The target is an MbtH domain protein from Nostoc sp., and the sequence used here may be just one domain of it. The binder is a nanobody (VHH) of 124 residues.

Target sequence: MTAIALKESINRGYVHIKFTNTSRGTDLGVRLNSKASNLQEADFEHQTGRVHLVGNLTLNYVKVRCIADIELASLEGKGHLEPVES

Starting nanobody: EVQLVESGGGLVQPGGSLRLSCAASGRTSGVLMMGWYRQAPGKGRELVAGIVVILNAAGYADSVKGRFTISRDNAKNTLYLQMNSLRPEDTAVYYCAFDDRLFEDGEVGKYDYWGQGTLVTVSS

Predicted starting complex, target first:
């Protein structure tokens, strides 16, 4: 995956985020909330800066919010899941 | 490297109750998701209940909400499904599943580890 591929996924509003803290890694497809996400520090052409992504998905009938900060140079970062009631 | 063994199925009358168990052995650390699926004859496998482990949050299909309860015993690596107010429509082979590498929004995940299944028959 490249920073350009990530940019295209963000523009489509649906991105895959891999959680590596599971034994084999787990990819989550999330519907981005563009209003809650922040791309202002991103330079996709030069692969520098970072993106702040906020999105949602339903996991086994459980609604969750996914929040991730990704460095474009490495395409790695930190994220977490939160339960969503409403 | 993970083995799953379901038990607790059987024949029960409508309105009755059963408790299914899923014993896990092998490498079970780092599991994100656990769930119970069922497959009726001639039909596809459907998710009936799941747990997102890191959130300790359970979800249920509409068809079983209020009647089924998913739970786990962390000390014994065991997943349970308590089934109450059983109906003939609940007749199926029930499978437990652990872990998955890909979840799409709104889709049923594909699990790498499945048990052999336990038959539940609800009939008068």
């Amino acid at each position: 995956m490249t920073a350009i591929a990530l940019k295209e996924s963000i523009n489509r509003g649906y991105v895959h985020i891999k959680f590596t803290n599971t034994s084999r890694g787990t990819d989550l497809g999330v519907r981005l909330n563009s209003k809650a996400s922040n791309l202002q520090e991103a330079d996709f052409e030069h692969q520098t800066g970072r993106v702040h992504l906020v999105g949602n998905l339903t996991l086994n009938y459980v609604k969750v919010r996914c929040i991730a900060d990704i460095e474009l140079a490495s395409l790695e970062g930190k994220g977490h899941l939160e339960p969503v009631e409403s | 490297e993970v083995q799953l063994v379901e038990s607790g199925g059987g024949l029960v009358q409508p309105g009755g109750s059963l408790r299914l168990s899923c014993a896990a052995s092998g490498r079970t650390s780092g599991v994100l998701m656990m769930g119970w699926y069922r497959q009726a004859p001639g039909k596809g496998r459907e998710l009936v209940a799941g747990i997102v482990v890191i959130l300790n949050a359970a979800g249920y299909a509409d068809s079983v909400k209020g009647r089924f309860t998913i739970s786990r015993d962390n000390a014994k690596n065991t997943l349970y499904l308590q089934m109450n107010s059983l109906r003939p429509e609940d007749t199926a082979v029930y499978y437990c599943a652990f872990d998955d590498r890909l979840f799409e929004d709104g889709e049923v995940g594909k699990y790498d580890y499945w048990g052999q299944g336990t038959l539940v028959t609800v009939s008068s």

Residues are numbered sequentially along each chain, without an antibody numbering scheme. The site on the target combines strand residues, including Tyr14, Thr26 to Gly29, Arg31, Leu57 to Leu59 and Leu81 to Pro83, with loop residues such as Arg24, Asn60 and Tyr61. The nanobody meets it with all three CDR loops and part of its framework.

All structures and effects on binding described here come from computer prediction, not laboratory measurement. Each step makes replacements in the baseline, the best design so far.

## Step 1: G30N/F103K

The G30N/F103K variant is predicted to bind about as well as the baseline. In CDR1, binder Asn30 loses glycine's backbone hydrogen bond to target Ser23. In CDR3, Phe103 rests against target Thr26, Leu28 and Leu59 and pairs its backbone with Asp27 and Gly29, whereas lysine only grazes the surface. The pose shifts, and new CDR2 contacts with target Val62 and Val64 may compensate. The starting design remains the baseline.

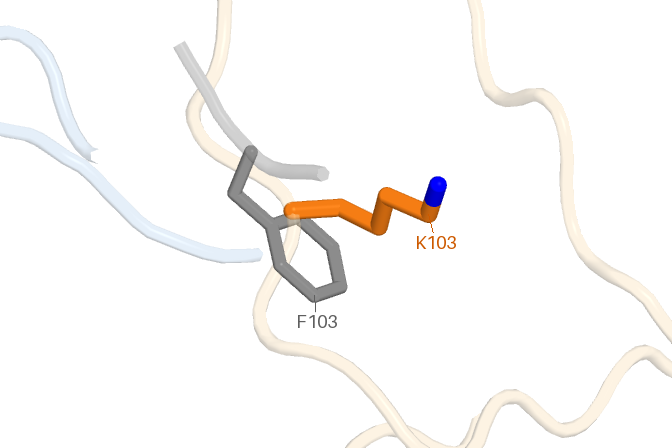
F103K, with the old binder laid onto the new pose: the old side chain is gray, the new one orange, and target residues, blue in these close-ups, are too distant to be drawn. Dashes in these pictures mark polar contacts in a single prediction; only those that persist from model to model count as bonds in the text.

## Step 2: V52F/D105L

With V52F/D105L, the modelled nanobody associates far less readily than the baseline. No reliable pose emerges, so only the old contacts offer clues. Binder Val52, in CDR2, sits against target Leu59 and Val62, where a ring may not fit. Binder Asp105 forms a salt bridge with target Arg31, which leucine cannot do.

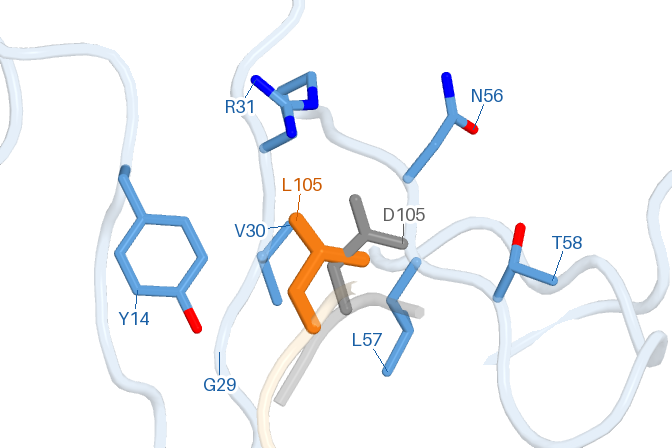
D105L with target Tyr14, Gly29, Arg31, Leu57 and Thr58.

## Step 3: I54R/L55Y/Y111W

The complex bearing I54R/L55Y/Y111W is likely much looser than the baseline's, and its geometry is uncertain. Binder Ile54 and Leu55 lie by target Leu81, a nonpolar neighbor that may suit neither a charge nor a large ring. In CDR3, tryptophan removes the hydroxyl of Tyr111, a residue that hydrogen-bonds to target Asn60.

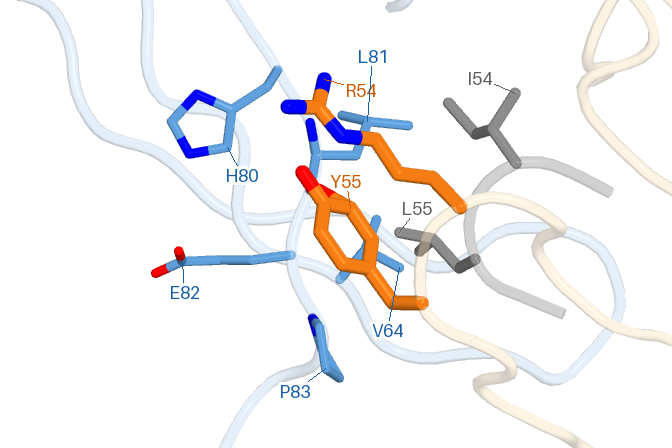
L55Y and I54R with target Val64 and His80 to Pro83.

## Step 4: L55V/E104Y

L55V/E104Y raises predicted affinity above the baseline. Binder Val55 keeps leucine's contacts with target Leu81, Glu82 and Pro83 and adds Val64. Binder Glu104 hydrogen-bonds to target Tyr14 and His16, but as the pose shifts, Tyr104 takes a different place. It lies against target Leu28, Gly29, Leu57, Thr58 and Leu59, hydrogen-bonds to the Thr58 backbone, and takes over the backbone pairing with Asp27 and Gly29 from binder Phe103.

Tyrosine plausibly suits this patch because its ring can cover leucines while its hydroxyl meets a polar group. Neither replacement is tested alone, so they share the credit and both enter the baseline.

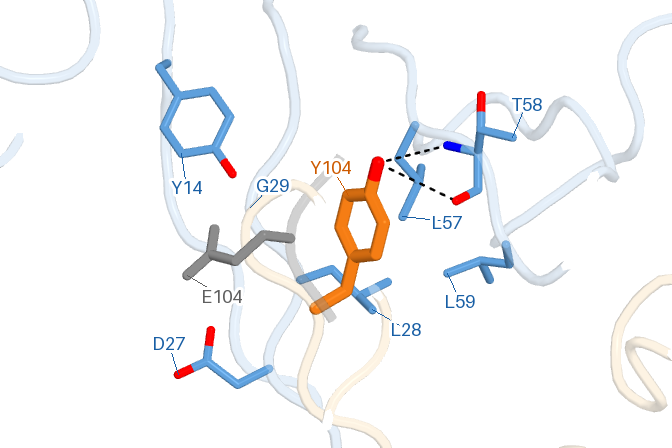
E104Y with target Tyr14, Asp27 to Gly29 and Leu57 to Leu59.

## Step 5: V52P/R101G/Y111E

The V52P/R101G/Y111E variant is expected to be a far weaker binder than the baseline. It cannot be placed with confidence. Removing binder Arg101 should relieve repulsion from target Arg24, but it also removes their packing. Proline may distort the backbone at binder position 52, and Glu111 puts a charge in place of the ring beside target Asn60.

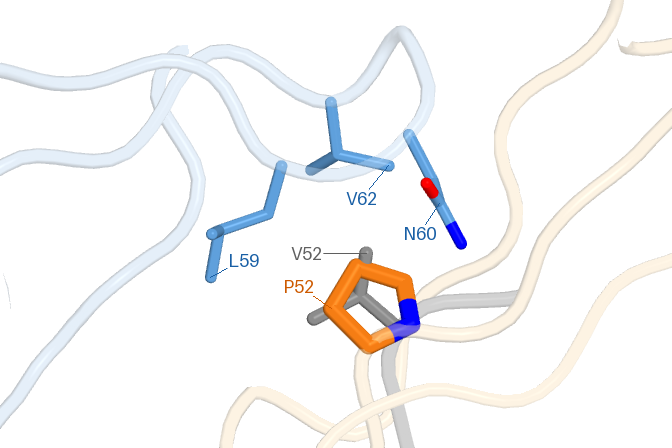
V52P with target Leu59, Asn60 and Val62.

## Step 6: M33Q/Y104F

For M33Q/Y104F, computed binding is much weaker than the baseline's. In CDR1, Gln33 trades methionine's packing against target Leu59 and Asn60 for a hydrogen bond to Asn60. Binder Phe104 still covers the target's leucines but loses the hydrogen bonds to the backbone of Asp27, Gly29 and Thr58. The missing hydroxyl may help anchor the loop, though the loss of methionine could matter as much.

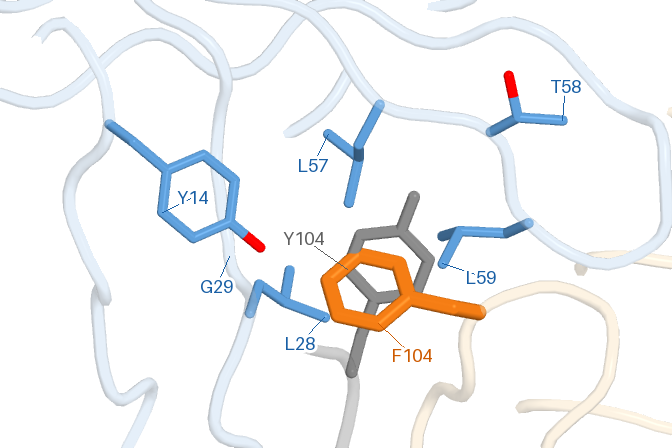
Y104F, with the old binder laid onto the new pose, beside target Tyr14, Leu28, Gly29 and Leu57 to Leu59.

## Step 7: L32K/M33E

Carrying L32K/M33E, the nanobody is predicted to associate far less readily than the baseline. Binder Leu32 touches target Thr22, and Met33 touches Leu59 and Asn60, but neither charged replacement holds a lasting contact. These target residues offer no opposite charge, so lysine and glutamate probably prefer water.

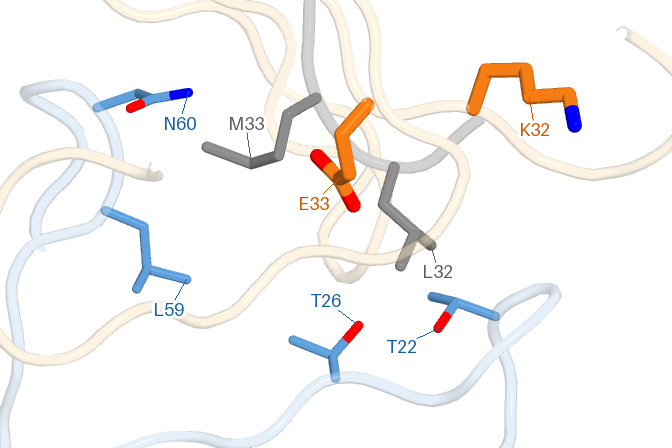
M33E and L32K with target Thr22, Thr26, Leu59 and Asn60.

## Step 8: G30S/D105E/G106D

The modelled complex with G30S/D105E/G106D is likely tighter than the baseline's. Binder Gly106 offers only a backbone hydrogen bond to target Tyr14. Asp106 instead forms a salt bridge with target Arg31, leans on Leu57 and hydrogen-bonds to the Thr58 backbone, much as Asp105 does in the starting design.

Binder Glu105 keeps a hydrogen bond to target Tyr14 while giving up His16, and Ser30, like the glycine before it, hardly reaches the target. Elsewhere, binder Leu32 and Ile54 settle against target Thr26, while Asp100 loses a salt bridge to Arg24. Pairing with Arg31 is an appealing explanation for the gain, but it is not isolated. All three replacements join the baseline.

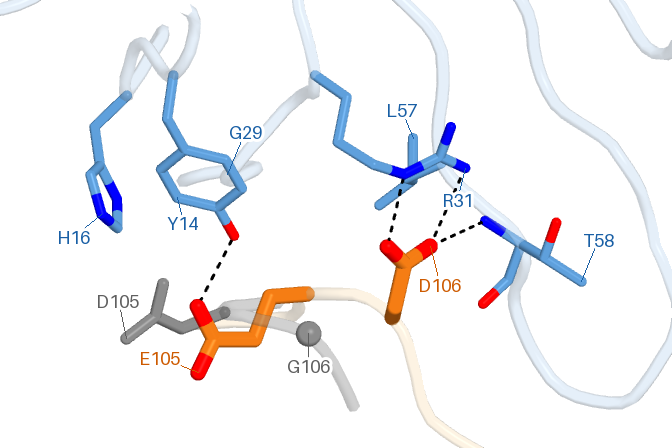
D105E and G106D with target Tyr14, His16, Gly29, Arg31, Leu57 and Thr58.

## Step 9: F103L/D106E

F103L/D106E sharply lowers predicted affinity relative to the baseline. Binder Leu103 gives up phenylalanine's contact with target Asp27. Glu106 keeps aspartate's charge yet loses its contacts with target Arg31, Leu57 and Thr58. The extra methylene may misplace the carboxylate, which would make length as important as charge.

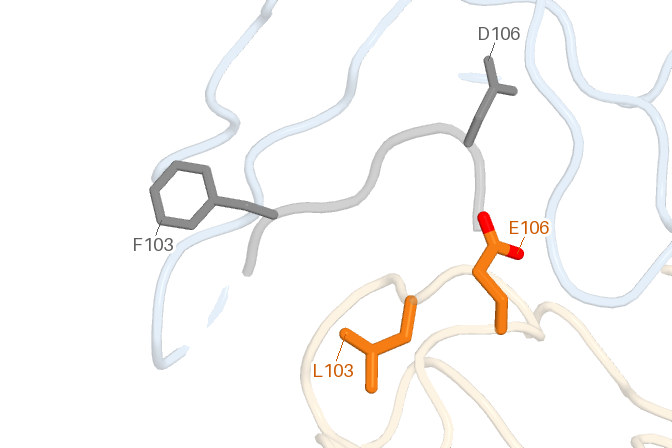
D106E and F103L, with the old binder laid onto the new pose and no target residue near enough to draw.

## Step 10: G59D/F103L/E105Q

Set against the baseline, G59D/F103L/E105Q is computed to be a far weaker binder, with no dependable pose. Binder Gly59, in CDR2, only brushes target Asn60, Tyr61 and Val62, and aspartate may crowd them. Leu103 again removes the ring next to target Asp27. Gln105 could in principle still hydrogen-bond to target Tyr14, so its role is unclear.

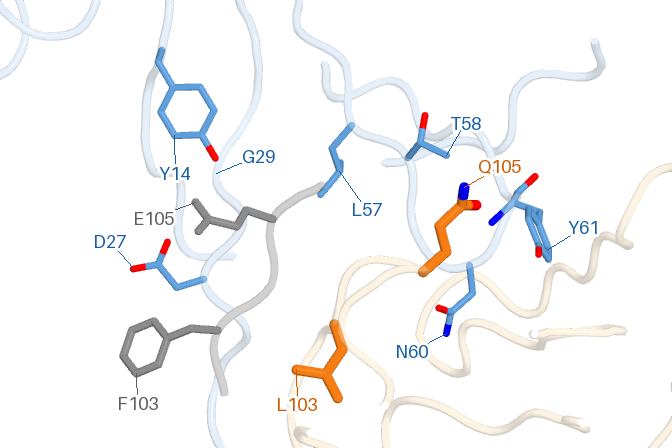
E105Q and F103L, laid onto the earlier design's pose, with target Tyr14, Asp27, Gly29, Leu57, Thr58, Asn60 and Tyr61.

## Step 11: G59L/Y111F

Predicted binding of the G59L/Y111F variant is far weaker than the baseline's. Again the pose is unresolved. Phenylalanine at binder position 111 cannot make tyrosine's side-chain hydrogen bond to target Asn60. At binder position 59, leucine accompanies a loss just as aspartate does, hinting that size matters more than polarity.

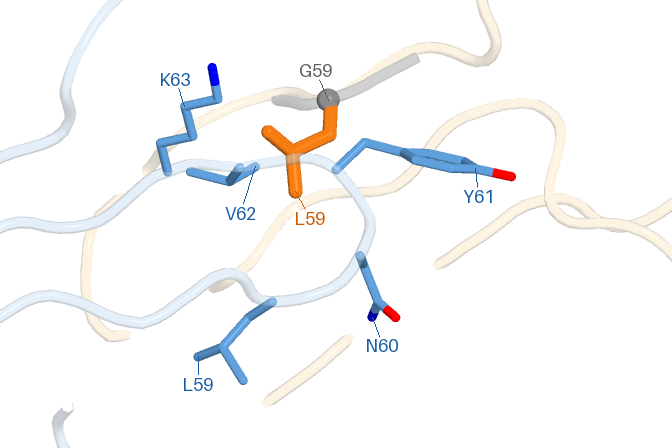
G59L, laid onto the earlier design's pose, with target Leu59 to Lys63.

## Step 12: S30N/I54A/V108Y

With S30N/I54A/V108Y, association is expected to be much less favorable than for the baseline. Binder Asn30 gains a hydrogen bond to target Ser23, and Tyr108 rests on target Tyr61 as valine does. However, binder Ile54 spans target Thr22, Thr26 and Leu81, whereas alanine scarcely reaches Leu81. That lost nonpolar cover may contribute, along with the loss of backbone bonds from binder Glu107 and Gly109 to target Asn60.

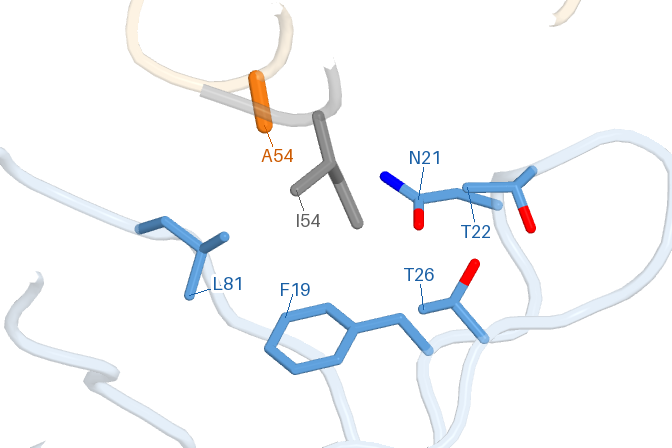
I54A with target Phe19, Asn21, Thr22, Thr26 and Leu81.

## Step 13: V55F/Y111K

The complex bearing V55F/Y111K is likely far looser than the baseline's. Binder Phe55 retains valine's contacts and adds target Pro83, but the pose shifts and neighboring Ile54 leaves target Thr22, Thr26 and Leu81. Binder Lys111 loses tyrosine's hydrogen bond and packing with target Asn60. An added contact at one position can thus accompany a poorer predicted fit overall.

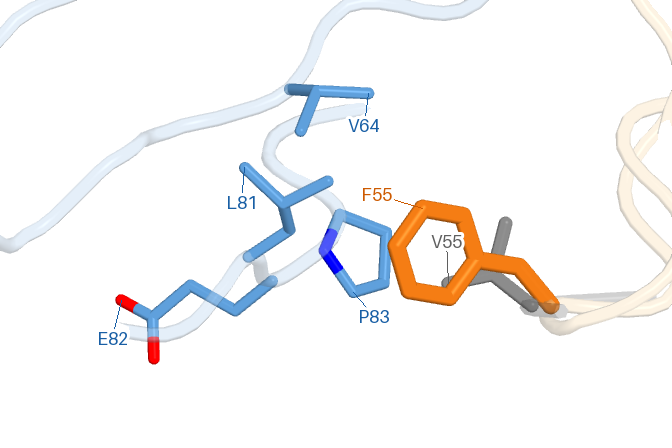
V55F, with the old binder laid onto the new pose, beside target Val64 and Leu81 to Pro83.

## Step 14: M33F/Y104R

M33F/Y104R drops modelled affinity far below the baseline. Binder Phe33 keeps target Asn60 but loses Leu59. Binder Tyr104, which in this baseline covers target Thr26 and Leu59 and pairs with the Asp27 and Gly29 backbone, gives way to an arginine that merely skims Asn60. The pose shifts, perhaps because both replacements abandon target Leu59.

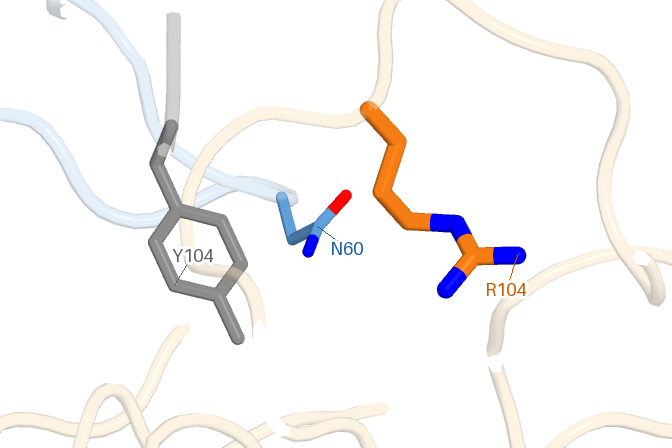
Y104R, with the old binder laid onto the new pose, beside target Asn60.

## Step 15: F103G/E105G/G109D

The F103G/E105G/G109D variant is a much weaker predicted binder than the baseline. The new glycines remove packing against target Asp27 and the hydrogen bond to Tyr14, and probably make CDR3 more flexible. Binder Asp109 loses glycine's backbone bond to target Asn60. In the shifted pose, binder Asp100 regains its salt bridge with target Arg24, apparently too little to compensate.

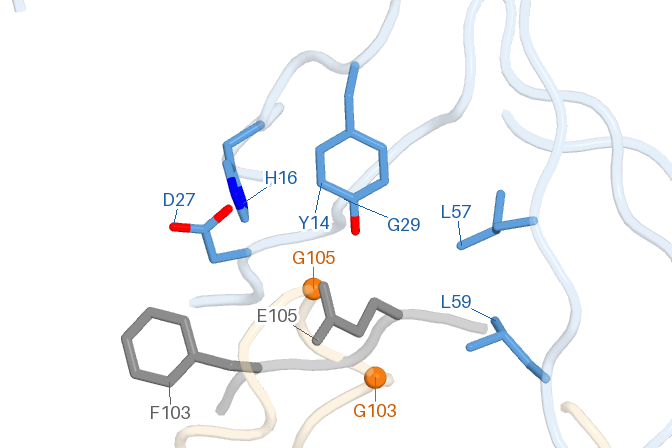
E105G and F103G with target Tyr14, His16, Asp27, Gly29, Leu57 and Leu59.

## Step 16: A57R/D100E

For A57R/D100E, computed binding is weaker than the baseline's. In CDR2, Arg57 keeps alanine's contact with target Pro83 and adds Val62. In CDR3, Glu100 preserves the backbone hydrogen bond to target Arg24. Binder Ile54 loses target Thr26 while Tyr104 gains Leu28, and these small changes do not clearly explain the decline.

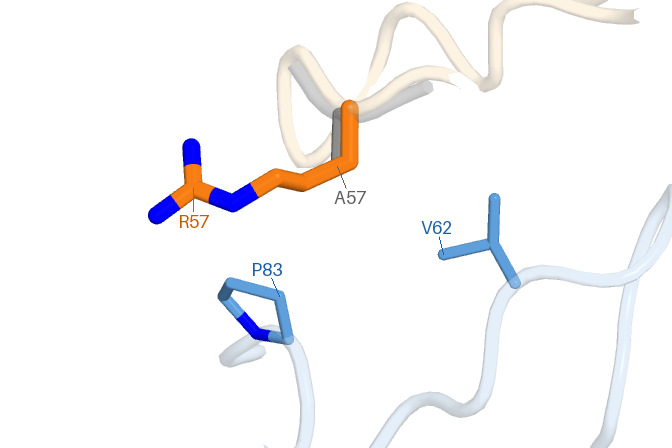
A57R with target Val62 and Pro83.

## Step 17: G59M/Y104W

A nanobody with G59M/Y104W is predicted to associate far less readily than the baseline. No trustworthy pose is found. Methionine adds bulk at binder position 59, beside target Asn60 to Val62. Tryptophan may be too broad for the place binder Tyr104 occupies between target Thr26 and Leu59.

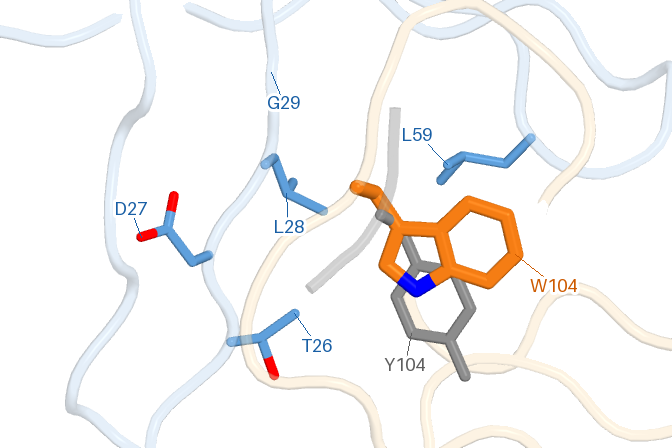
Y104W with target Thr26 to Gly29 and Leu59.

## Step 18: V52I/G59Y

The complex with V52I/G59Y is likely much looser than the baseline's and has no convincing pose. Isoleucine adds just one carbon to binder Val52, against target Leu59 and Val62, while tyrosine adds a whole ring at binder position 59. Both sit near target Val62, so crowding is plausible.

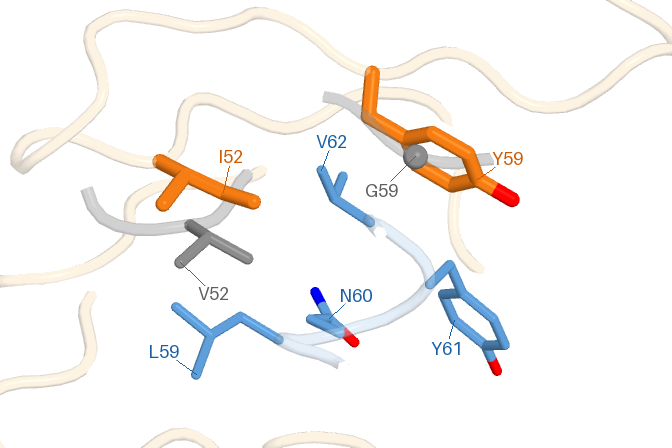
V52I and G59Y with target Leu59 to Val62.

## The resulting design

The best design overall comes from step 8 and carries G30S/L55V/E104Y/D105E/G106D. It is predicted to bind far better than the starting nanobody, and its modelled interface is moderately confident.

Final sequence: EVQLVESGGGLVQPGGSLRLSCAASGRTSSVLMMGWYRQAPGKGRELVAGIVVIVNAAGYADSVKGRFTISRDNAKNTLYLQMNSLRPEDTAVYYCAFDDRLFYEDEVGKYDYWGQGTLVTVSS

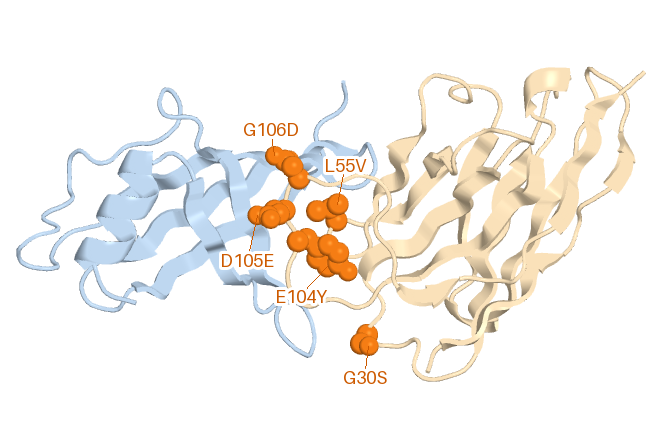
The whole final complex, with the target pale blue, the binder pale orange and the side chains that differ from the start as orange spheres.

## What this target wants from a binder

The predictions favor a CDR3 that pairs with exposed target backbone at Asp27, Gly29, Thr58 and Asn60. Its preferred side chains are tyrosine at 104 over target Thr26 and Leu59, a hydrogen-bonding glutamate at 105 for Tyr14, a short aspartate at 106 for Arg31, and tyrosine at 111 for Asn60.

Around this loop, they favor moderately sized nonpolar side chains. Binder Leu32 and Ile54 cover target Thr26, Met33 and Val52 cover target Leu59, and Val55 meets target Val64 and Leu81. Framework Leu47 and Ala61 rest against target Tyr61.

The predictions disfavor charges at binder positions 32 and 33, large rings at 52 and 55, substitutes for Tyr104 or Tyr111, and a longer acid at 106. They also argue for keeping binder Gly59, since every variant with a side chain there lacks a reliable pose. Because replacements are always made in combination, these preferences are inferences from recurring patterns rather than isolated effects.